An exposed hydrophobic patch set among charged and polar side chains poses a double problem: a binder must cover the nonpolar surface while leaving the surrounding polar groups with partners or access to water. The site considered here, on a response regulator receiver domain protein from Sutterellaceae, was of this kind, and the binder was a nanobody. All structures and binding effects described below were computed, not measured.

Target sequence: MPNSEIKVLVRIVDDDSDLRAAIRFLLESEGWEVADYYSAADFLLNDDPEIPGCLILDVRMPEMTGIELQGELKQHLRQIPIVFLSAHGDIEMAVKTLHEGAVDFLTKPVQEDKLVPVISRAVKLDLIKRGLSFDHEEIKERYKELTERETQIVSLLIKGLLNREIGERLGISTRTVEVHRARAFKKLQVHTISELIQSAHAAED

Starting nanobody sequence: QLQLVESGGGLVQAGGSMRLSCAASRNIDSFIVGWHRQAPGKQRELVAKILRSATYYADSVKGRFTISRDNTKNTVYLQMNSLKVEDTAVYYCAAKYYSGRNDYWGQGTQVTVSS

The predicted pose of the binder on its target:
């Protein structure tokens, strides 16, 4: 990839259009790039498997279920990290999806403070698996340019905290968090939360 | 192996309609089946594709073309309405398993739209 700008995509596959819109709005407000699909076939037809990220996948859908899609992806070596959503939590189903390699299994209605950290982890796993990384020395030098406040905000973003939660923890407004976040992103030369997570991994070594 | 045979091409006046058929030699339920076209002196381009009930259309044909399939006949159709001179091309049916390149191609059928 030229210039270390790596596009990352969170995919949503669910036949419930209101749910897809709600999850998209949530994730985009937290800095994620999102694509949504109304069925497993829509995903298979229209997704670009070369773009790293993750897949938020409804368990029950017409024609092809999320469990069936998981199997198809595994069989054809398209091992994008999967986070399942289910309207009806089921221990047996959750165990099966996790044994088949899913990252997590969450119940509906989706709680943002549980979903966002799982998405952050799933994307990190995919980037590591694909061998996508930044130059460690260059990244470490960029991190030295952050102010103390910017460093605090970056560390909490990487842990998957929402802008509101960061503000509460640091005693500042959500708007102030957004300003510091934007300044940190500029200094780190990242444009998305997924790029931030990738750069943080490279900097810790 | 999968064999694809196109039919239904020919000459039509601008504004007219035409339906292309792509008959497959066996079941195509697990294949992405698409129509591509190549105008003289131009690169081959994707027109539409279908998998199960999901469809895709190139921007240049949205609202005018409809792709569909009949599983009982192992056949995919391209209904072309409001045809323009710019739609003149050889139209090819292609199929691939959904993680690969188009692995199977038909011979093509000529569509000519006259003004």
């Amino acid at each position: 990839m030229p210039n270390s700008e790596i596009k990352v995509l969170v995919r949503i596959v669910d036949d419930d259009s209101d749910l897809r819109a709600a999850i998209r709005f949530l994730l985009e407000s937290e800095g994620w790039e999102v694509a949504d699909y109304y069925s497993a076939a829509d995903f298979l037809l229209n997704d670009d498997p070369e773009i790293p990220g993750c897949l938020i996948l409804d368990v029950r859908m017409p024609e092809m279920t999320g469990i069936e899609l998981q199997g198809e992806l595994k069989q054809h070596l398209r091992q994008i990290p999967i986070v399942f959503l289910s309207a009806h939590g089921d221990i047996e189903m959750a165990v099966k999806t996790l044994h088949e390699g899913a990252v997590d299994f969450l119940t509906k209605p989706v709680q943002e403070d549980k979903l966002v950290p799982v998405i952050s982890r799933a994307v990190k796993l995919d980037l590591i698996k694909r061998g996508l990384s930044f130059d460690h020395e260059e990244i470490k030098e960029r991190y030295k340019e952050l102010t103390e406040r910017e460093t605090q905000i970056v560390s909490l973003l990487i842990k998957g905290l929402l802008n509101r939660e960061i503000g509460e923890r640091l005693g500042i407004s959500t708007r102030t968090v957004e300003v510091h976040r934007a300044r940190a992103f500029k200094k780190l030369q990242v444009h998305t939360i997924s790029e931030l997570i990738q750069s943080a991994h490279a900097a810790e070594d | 192996q999968l064999q694809l045979v196109e039919s239904g091409g020919g000459l039509v006046q601008a504004g007219g309609s035409m339906r292309l058929s792509c008959a497959a030699s066996r079941n195509i339920d697990s294949f992405i089946v698409g129509w591509h076209r190549q105008a003289p002196g131009k690169q081959r381009e994707l027109v539409a594709k279908i998998l199960r009930s999901a469809t895709y259309y190139a921007d240049s044909v949205k609202g005018r073309f409809t792709i569909s399939r009949d599983n009982t006949k192992n056949t995919v159709y391209l209904q072309m309405n409001s045809l323009k001179v710019e739609d003149t091309a050889v139209y090819y049916c292609a199929a691939k398993y959904y993680s690969g390149r188009n692995d199977y191609w038909g011979q093509g059928t000529q569509v000519t739209v006259s003004s």

Residues were numbered sequentially along each chain, without an antibody numbering scheme. Each mutant was made from and compared with the working design, the best design up to that point.

The first mutant, A54I with Y98T, was predicted to bind far worse. The binder's Ala54, in CDR2, had rested against target Ala41 and Asp42, while its Tyr98, in CDR3, had touched target Leu44 and hydrogen-bonded to Glu72. The mutant could not be placed reliably on the target. Added bulk at one position or the lost aromatic ring at the other could have been responsible.

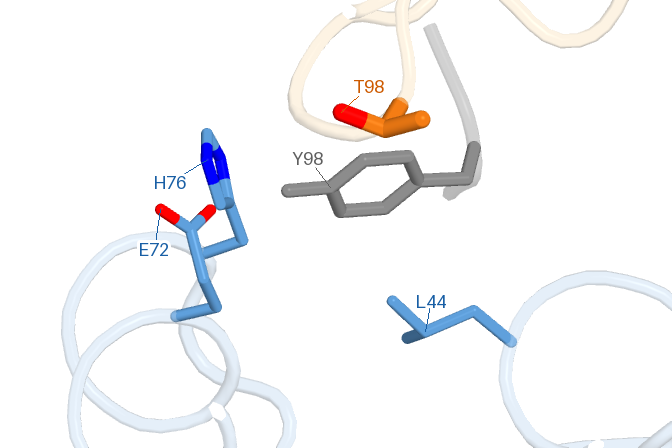
Y98T is overlaid on the earlier pose, with the old side chain in gray, the new one in orange, and target Leu44, Glu72 and His76 in blue. Each close-up shows one of several predicted models, with close polar atoms joined by dashes; the text follows the consensus of the predictions, so the two can differ.

K49F, in CDR2, came out far behind in the prediction. The binder's Lys49 had lain against target Leu45 and donated a hydrogen bond to its backbone. Phenylalanine offered nonpolar surface but no donor, which may explain why no dependable binding mode emerged.

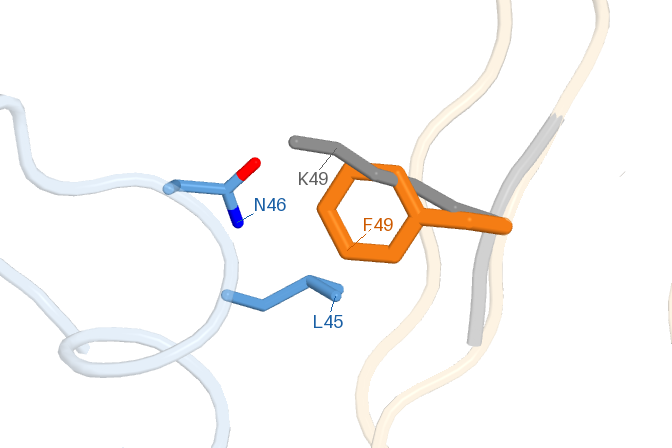
K49F is overlaid on the earlier pose beside target Leu45 and Asn46.

R52S, also in CDR2, was predicted to bind better and became the working design. Arg52 had leaned on target Ala41, whereas Ser52 hydrogen-bonded to target Glu72 and His76 as the nanobody shifted. Binder Ser30 gained packing and a hydrogen bond with target His76, and binder Lys49 gained a hydrogen bond to target Asn46. In exchange, binder Leu51, Ser53 and Ala54 lost contacts with target Leu45, Glu63 and Asp42, respectively. The small hydroxyl side chain probably let the loop settle closer to the polar edge of the site.

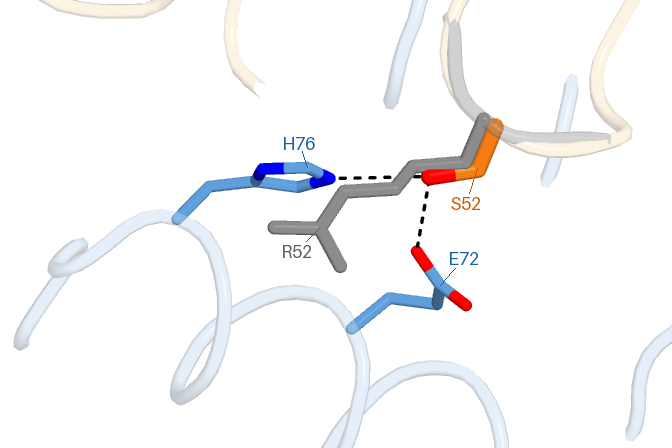
R52S is shown with target Glu72 and His76, with the old binder superposed on the new pose.

Predicted affinity was much lower for the CDR2 pair L51S and Y56I. In the shifted arrangement, binder Leu51 had contacted target Leu44 and His76, while binder Tyr56 had only grazed target Leu45. The mutant gave no well-defined complex. Loss of the leucine's nonpolar packing seemed the likelier cause, although the two changes were not separated.

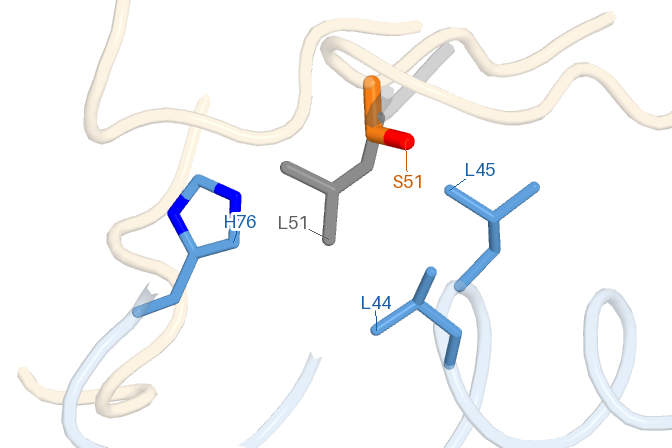
L51S is shown with target Leu44, Leu45 and His76.

The CDR3 changes Y98G and S99G were together computed to be strongly unfavorable. Binder Tyr98 had nestled among target Leu44, Leu73, His76 and Arg78, hydrogen-bonding to the arginine, and binder Ser99 had met target Pro49. Two glycines removed both side chains and probably made the loop more flexible. No credible placement remained.

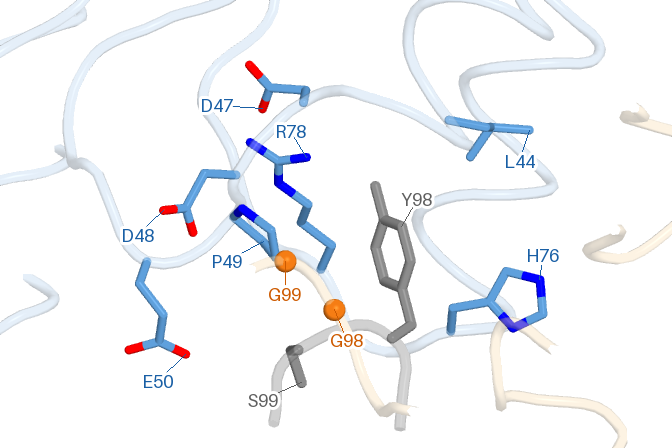
Y98G and S99G are overlaid on the earlier pose near target Leu44, Pro49, His76 and Arg78.

A mutant combining S30Y in CDR1 with K49Y was predicted to be highly deleterious. Binder Ser30 had hydrogen-bonded to target His76, and binder Lys49 to target Asn46 and the Leu45 backbone. Tyrosine can also form hydrogen bonds, but its rigid ring may have been unable to reproduce either geometry. The mutant's orientation was uncertain, and neither change could be singled out.

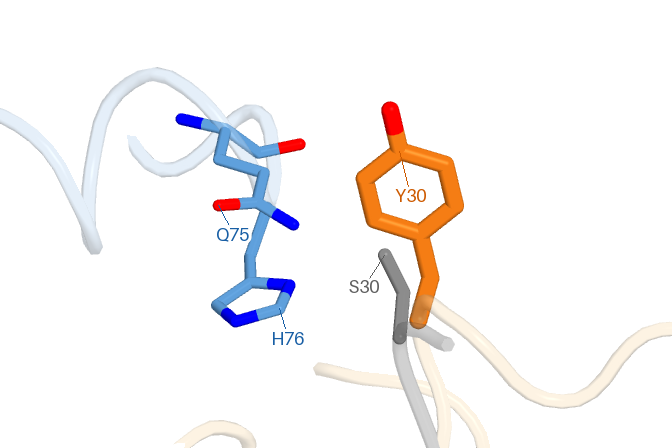
S30Y is overlaid on the earlier pose beside target Gln75 and His76.

A54Y with S99M fell far behind the working design in the prediction. Binder Ala54 had touched target Ala41 and Leu45; the tyrosine instead reached Ala41, Leu44, Met64 and Glu72. Binder Met99 kept the contact with target Pro49 and added Arg78, while binder Ser30 lost its packing against target His76. The wider contacts did not explain so large a decline.

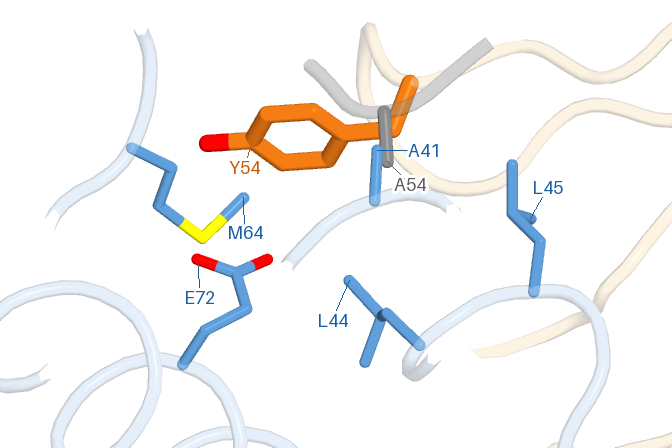
A54Y is shown with target Ala41, Leu44, Leu45, Met64 and Glu72.

S99G alone was predicted to be neutral and was not kept. Where the serine had packed against target Pro49, glycine only brushed Pro49 and Glu50. Binder Tyr98 traded target Leu73 for Pro49, and binder Ser30 lost its packing on target His76. These contacts appeared dispensable, which pointed to Y98G as the main liability in the double-glycine mutant.

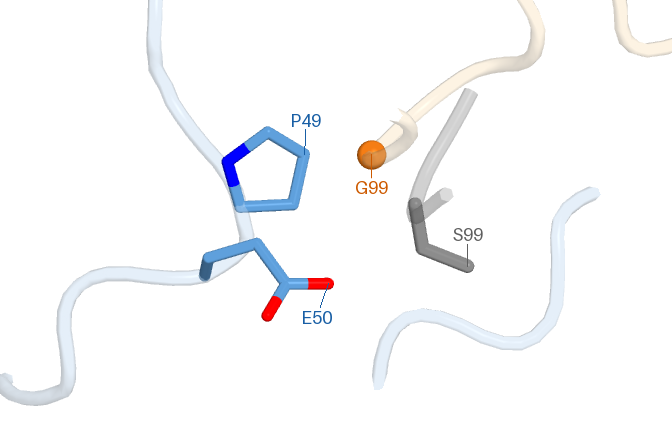
S99G is shown with target Pro49 and Glu50.

With Y98F, predicted affinity was lower. The binder's ring still contacted target Leu44, Leu73, His76 and Arg78, but the hydrogen bond to Arg78 disappeared with the hydroxyl. Because the packing partners were preserved, this comparison suggested that the tyrosine's polar tip made a contribution of its own.

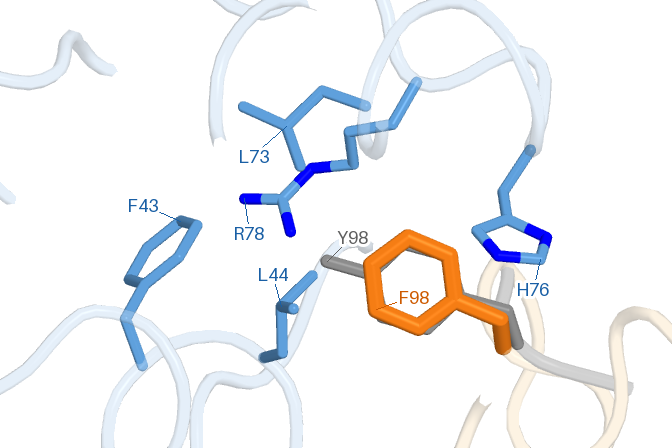
Y98F is shown among target Phe43, Leu44, Leu73, His76 and Arg78.

The adjacent CDR2 changes I50P and L51Y were computed to be unfavorable. Binder Ile50 had made marginal contact with target Leu45, and the proline made no consistent contact. The nanobody adopted a different pose, in which its residue 51 left target Leu44 and His76 for Val95, His99, Val103, Asp104 and Phe105, hydrogen-bonding to the His99 backbone. Either the backbone constraint or the larger ring may have spoiled the original fit.

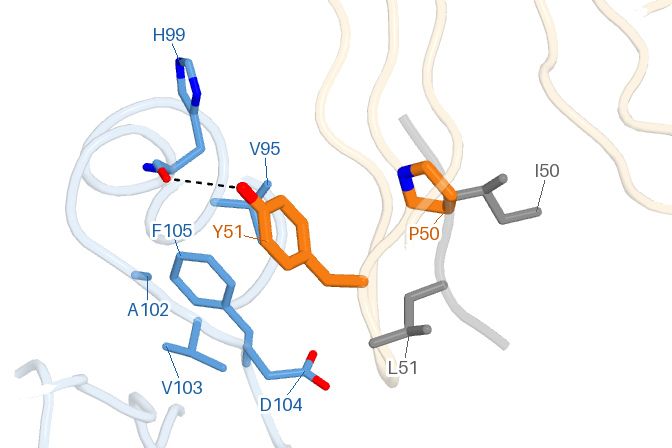
L51Y and I50P are shown near target Val95, His99, Val103, Asp104 and Phe105, with the old binder superposed on the new pose.

The mutant carrying S30D and Y97P was predicted to bind much worse. Binder Ser30 had hydrogen-bonded to target His76, whereas binder Tyr97, in CDR3, had scarcely reached target Leu77. No trustworthy complex was obtained. Aspartate might have disrupted the serine's bond, or proline might have distorted the backbone next to binder Tyr98.

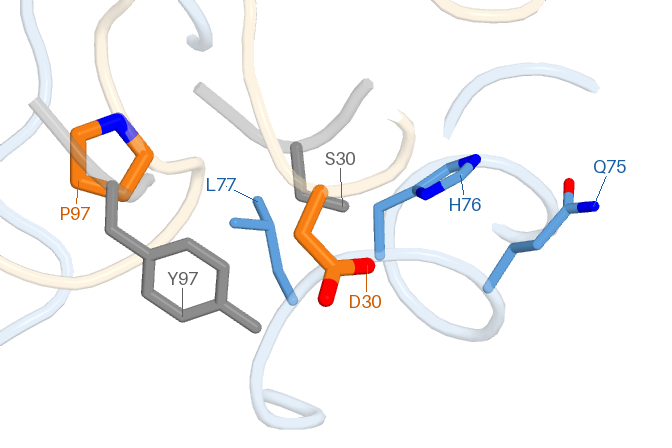
S30D and Y97P are shown with target Gln75, His76 and Leu77.

A54I on its own was predicted to be strongly deleterious. Isoleucine retained the alanine's contacts with target Ala41 and Leu45 and added Met64. However, binder Ser52 lost its hydrogen bond to target Glu72, and binder Ser30 its packing against target His76. The branched side chain plausibly acted as a wedge, displacing the loop from its polar partners.

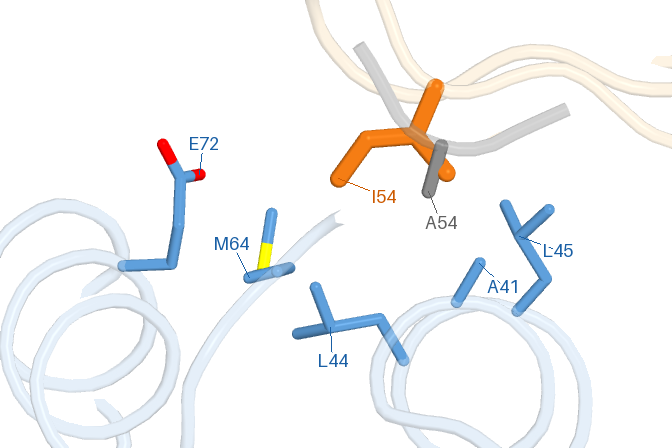
A54I is shown with target Ala41, Leu44, Leu45, Met64 and Glu72.

Pairing S53W in CDR2 with Y98F gave a far lower predicted affinity. Binder Ser53 had lain at the fringe of target Met64, and binder Tyr98 had hydrogen-bonded to target Arg78. The mutant had no reliable orientation. Since Y98F alone had cost less and kept its packing, the bulky tryptophan probably added to the damage.

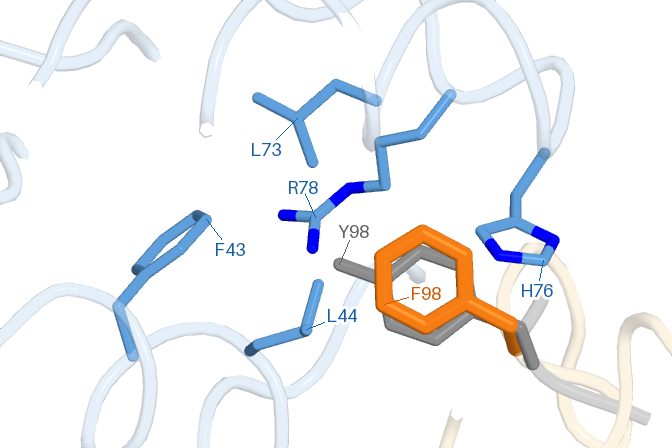
Y98F from this pair is shown with target Phe43, Leu44, Leu73, His76 and Arg78.

S30R came out behind in the prediction. The arginine lay against target Leu77 and gave up the serine's packing and hydrogen bond with His76, while binder Tyr98 lost contact with target Leu73. Both packing losses had been tolerated in S99G, so the missing hydrogen bond was a more plausible cause.

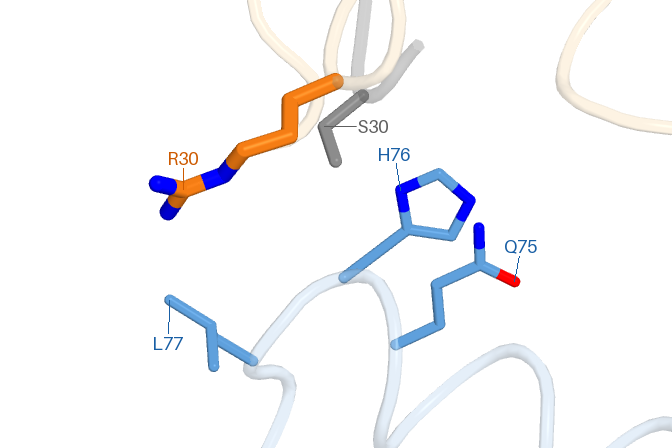
S30R is shown with target Gln75, His76 and Leu77.

As a single change, A54Y was computed to be highly unfavorable. The alanine's fit against target Ala41 and Leu45 gave way to a complex that could not be modelled with confidence. Tyrosine therefore sufficed for a large penalty without S99M. Together with A54I, this suggested that binder position 54 had little room for bulk.

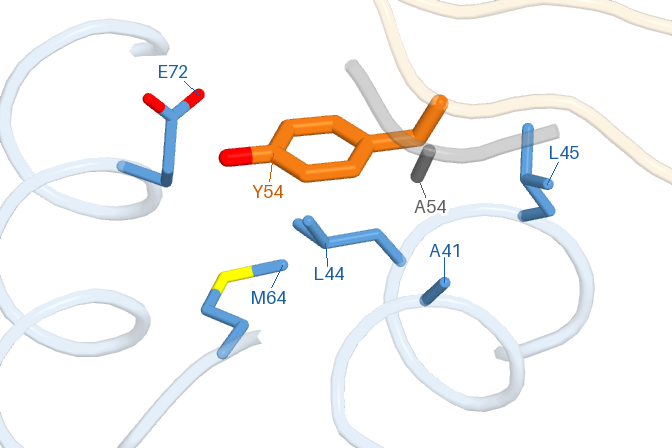
A54Y alone is shown with target Ala41, Leu44, Leu45, Met64 and Glu72.

Y56E with K96R came out ahead in the prediction, and both changes entered the working design. Binder Tyr56 had only skimmed target Leu45, whereas Glu56 hydrogen-bonded to target Asn46, despite lying near the like charge of Asp42. Neither lysine nor arginine at CDR3 position 96 contacted the target consistently. Elsewhere, binder Arg101 gained a salt bridge to target Asp48, and binder Tyr98 gained contact with target Pro49. The new interactions may have outweighed the repulsion, but the benefit could not be assigned to either change alone.

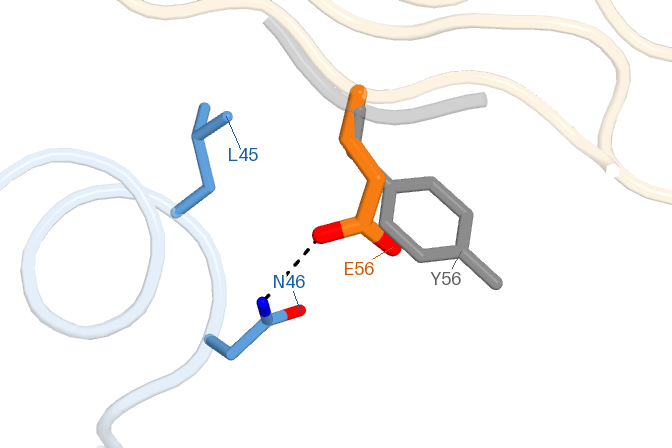
Y56E is shown with target Leu45 and Asn46.

G100R, in CDR3, was predicted to bind worse. Binder Gly100 had made no persistent contact, and the arginine only grazed target Glu50, without a salt bridge. The contacts did not explain the loss, although the loop may have needed the backbone freedom of glycine.

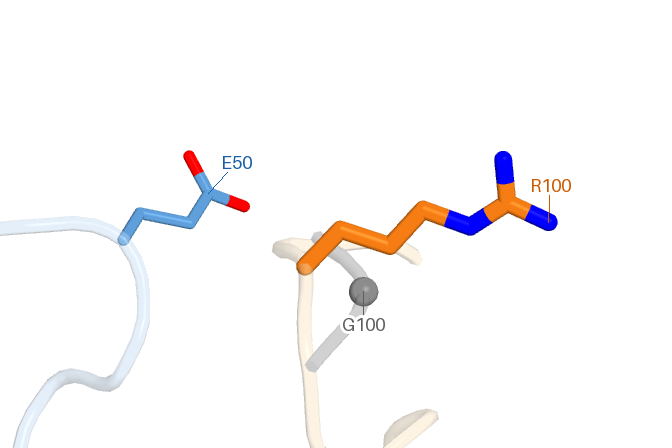
G100R is shown with target Glu50.

The best design overall carried R52S, Y56E and K96R. It was predicted to bind far better than the starting nanobody, and its interface was modelled with confidence.

Final nanobody sequence: QLQLVESGGGLVQAGGSMRLSCAASRNIDSFIVGWHRQAPGKQRELVAKILSSATEYADSVKGRFTISRDNTKNTVYLQMNSLKVEDTAVYYCAARYYSGRNDYWGQGTQVTVSS

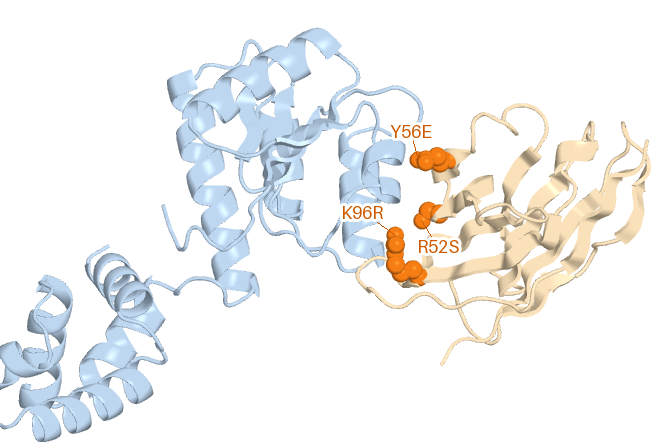
The whole final complex is shown with the target in pale blue, the binder in pale orange, and side chains that differ from the start as orange spheres.

Taken together, the predictions favored a binder that covered target Leu44 and Leu45 and ringed them with hydrogen bonds. Binder Ile32, Lys49 and Ala54 covered Leu45, while binder Leu51 and Tyr98 spanned target Leu44 and His76. Two binder positions favored side chains that combined packing with a polar tip: lysine at 49, bonding to target Asn46 and the Leu45 backbone, and tyrosine at 98, bonding to target Arg78. Small side chains were preferred at three others, with serine at 30 and 52 engaging target His76, the latter also Glu72, and alanine at 54 fitting against target Ala41. At the rim, binder Glu56 and Arg101 paired with target Asn46 and Asp48, although their separate contributions were not established.

The predictions disfavored bulk at binder positions 30 and 54, an aromatic ring at 49, removal of the hydroxyl at 98 and arginine at 100. Prolines at 50 or 97, tryptophan at 53 and replacements of Leu51 were also suspect, but appeared only in paired changes. At this site, reaching more target residues with a larger side chain was predicted to be worth less than preserving a close fit and the hydrogen bonds around it.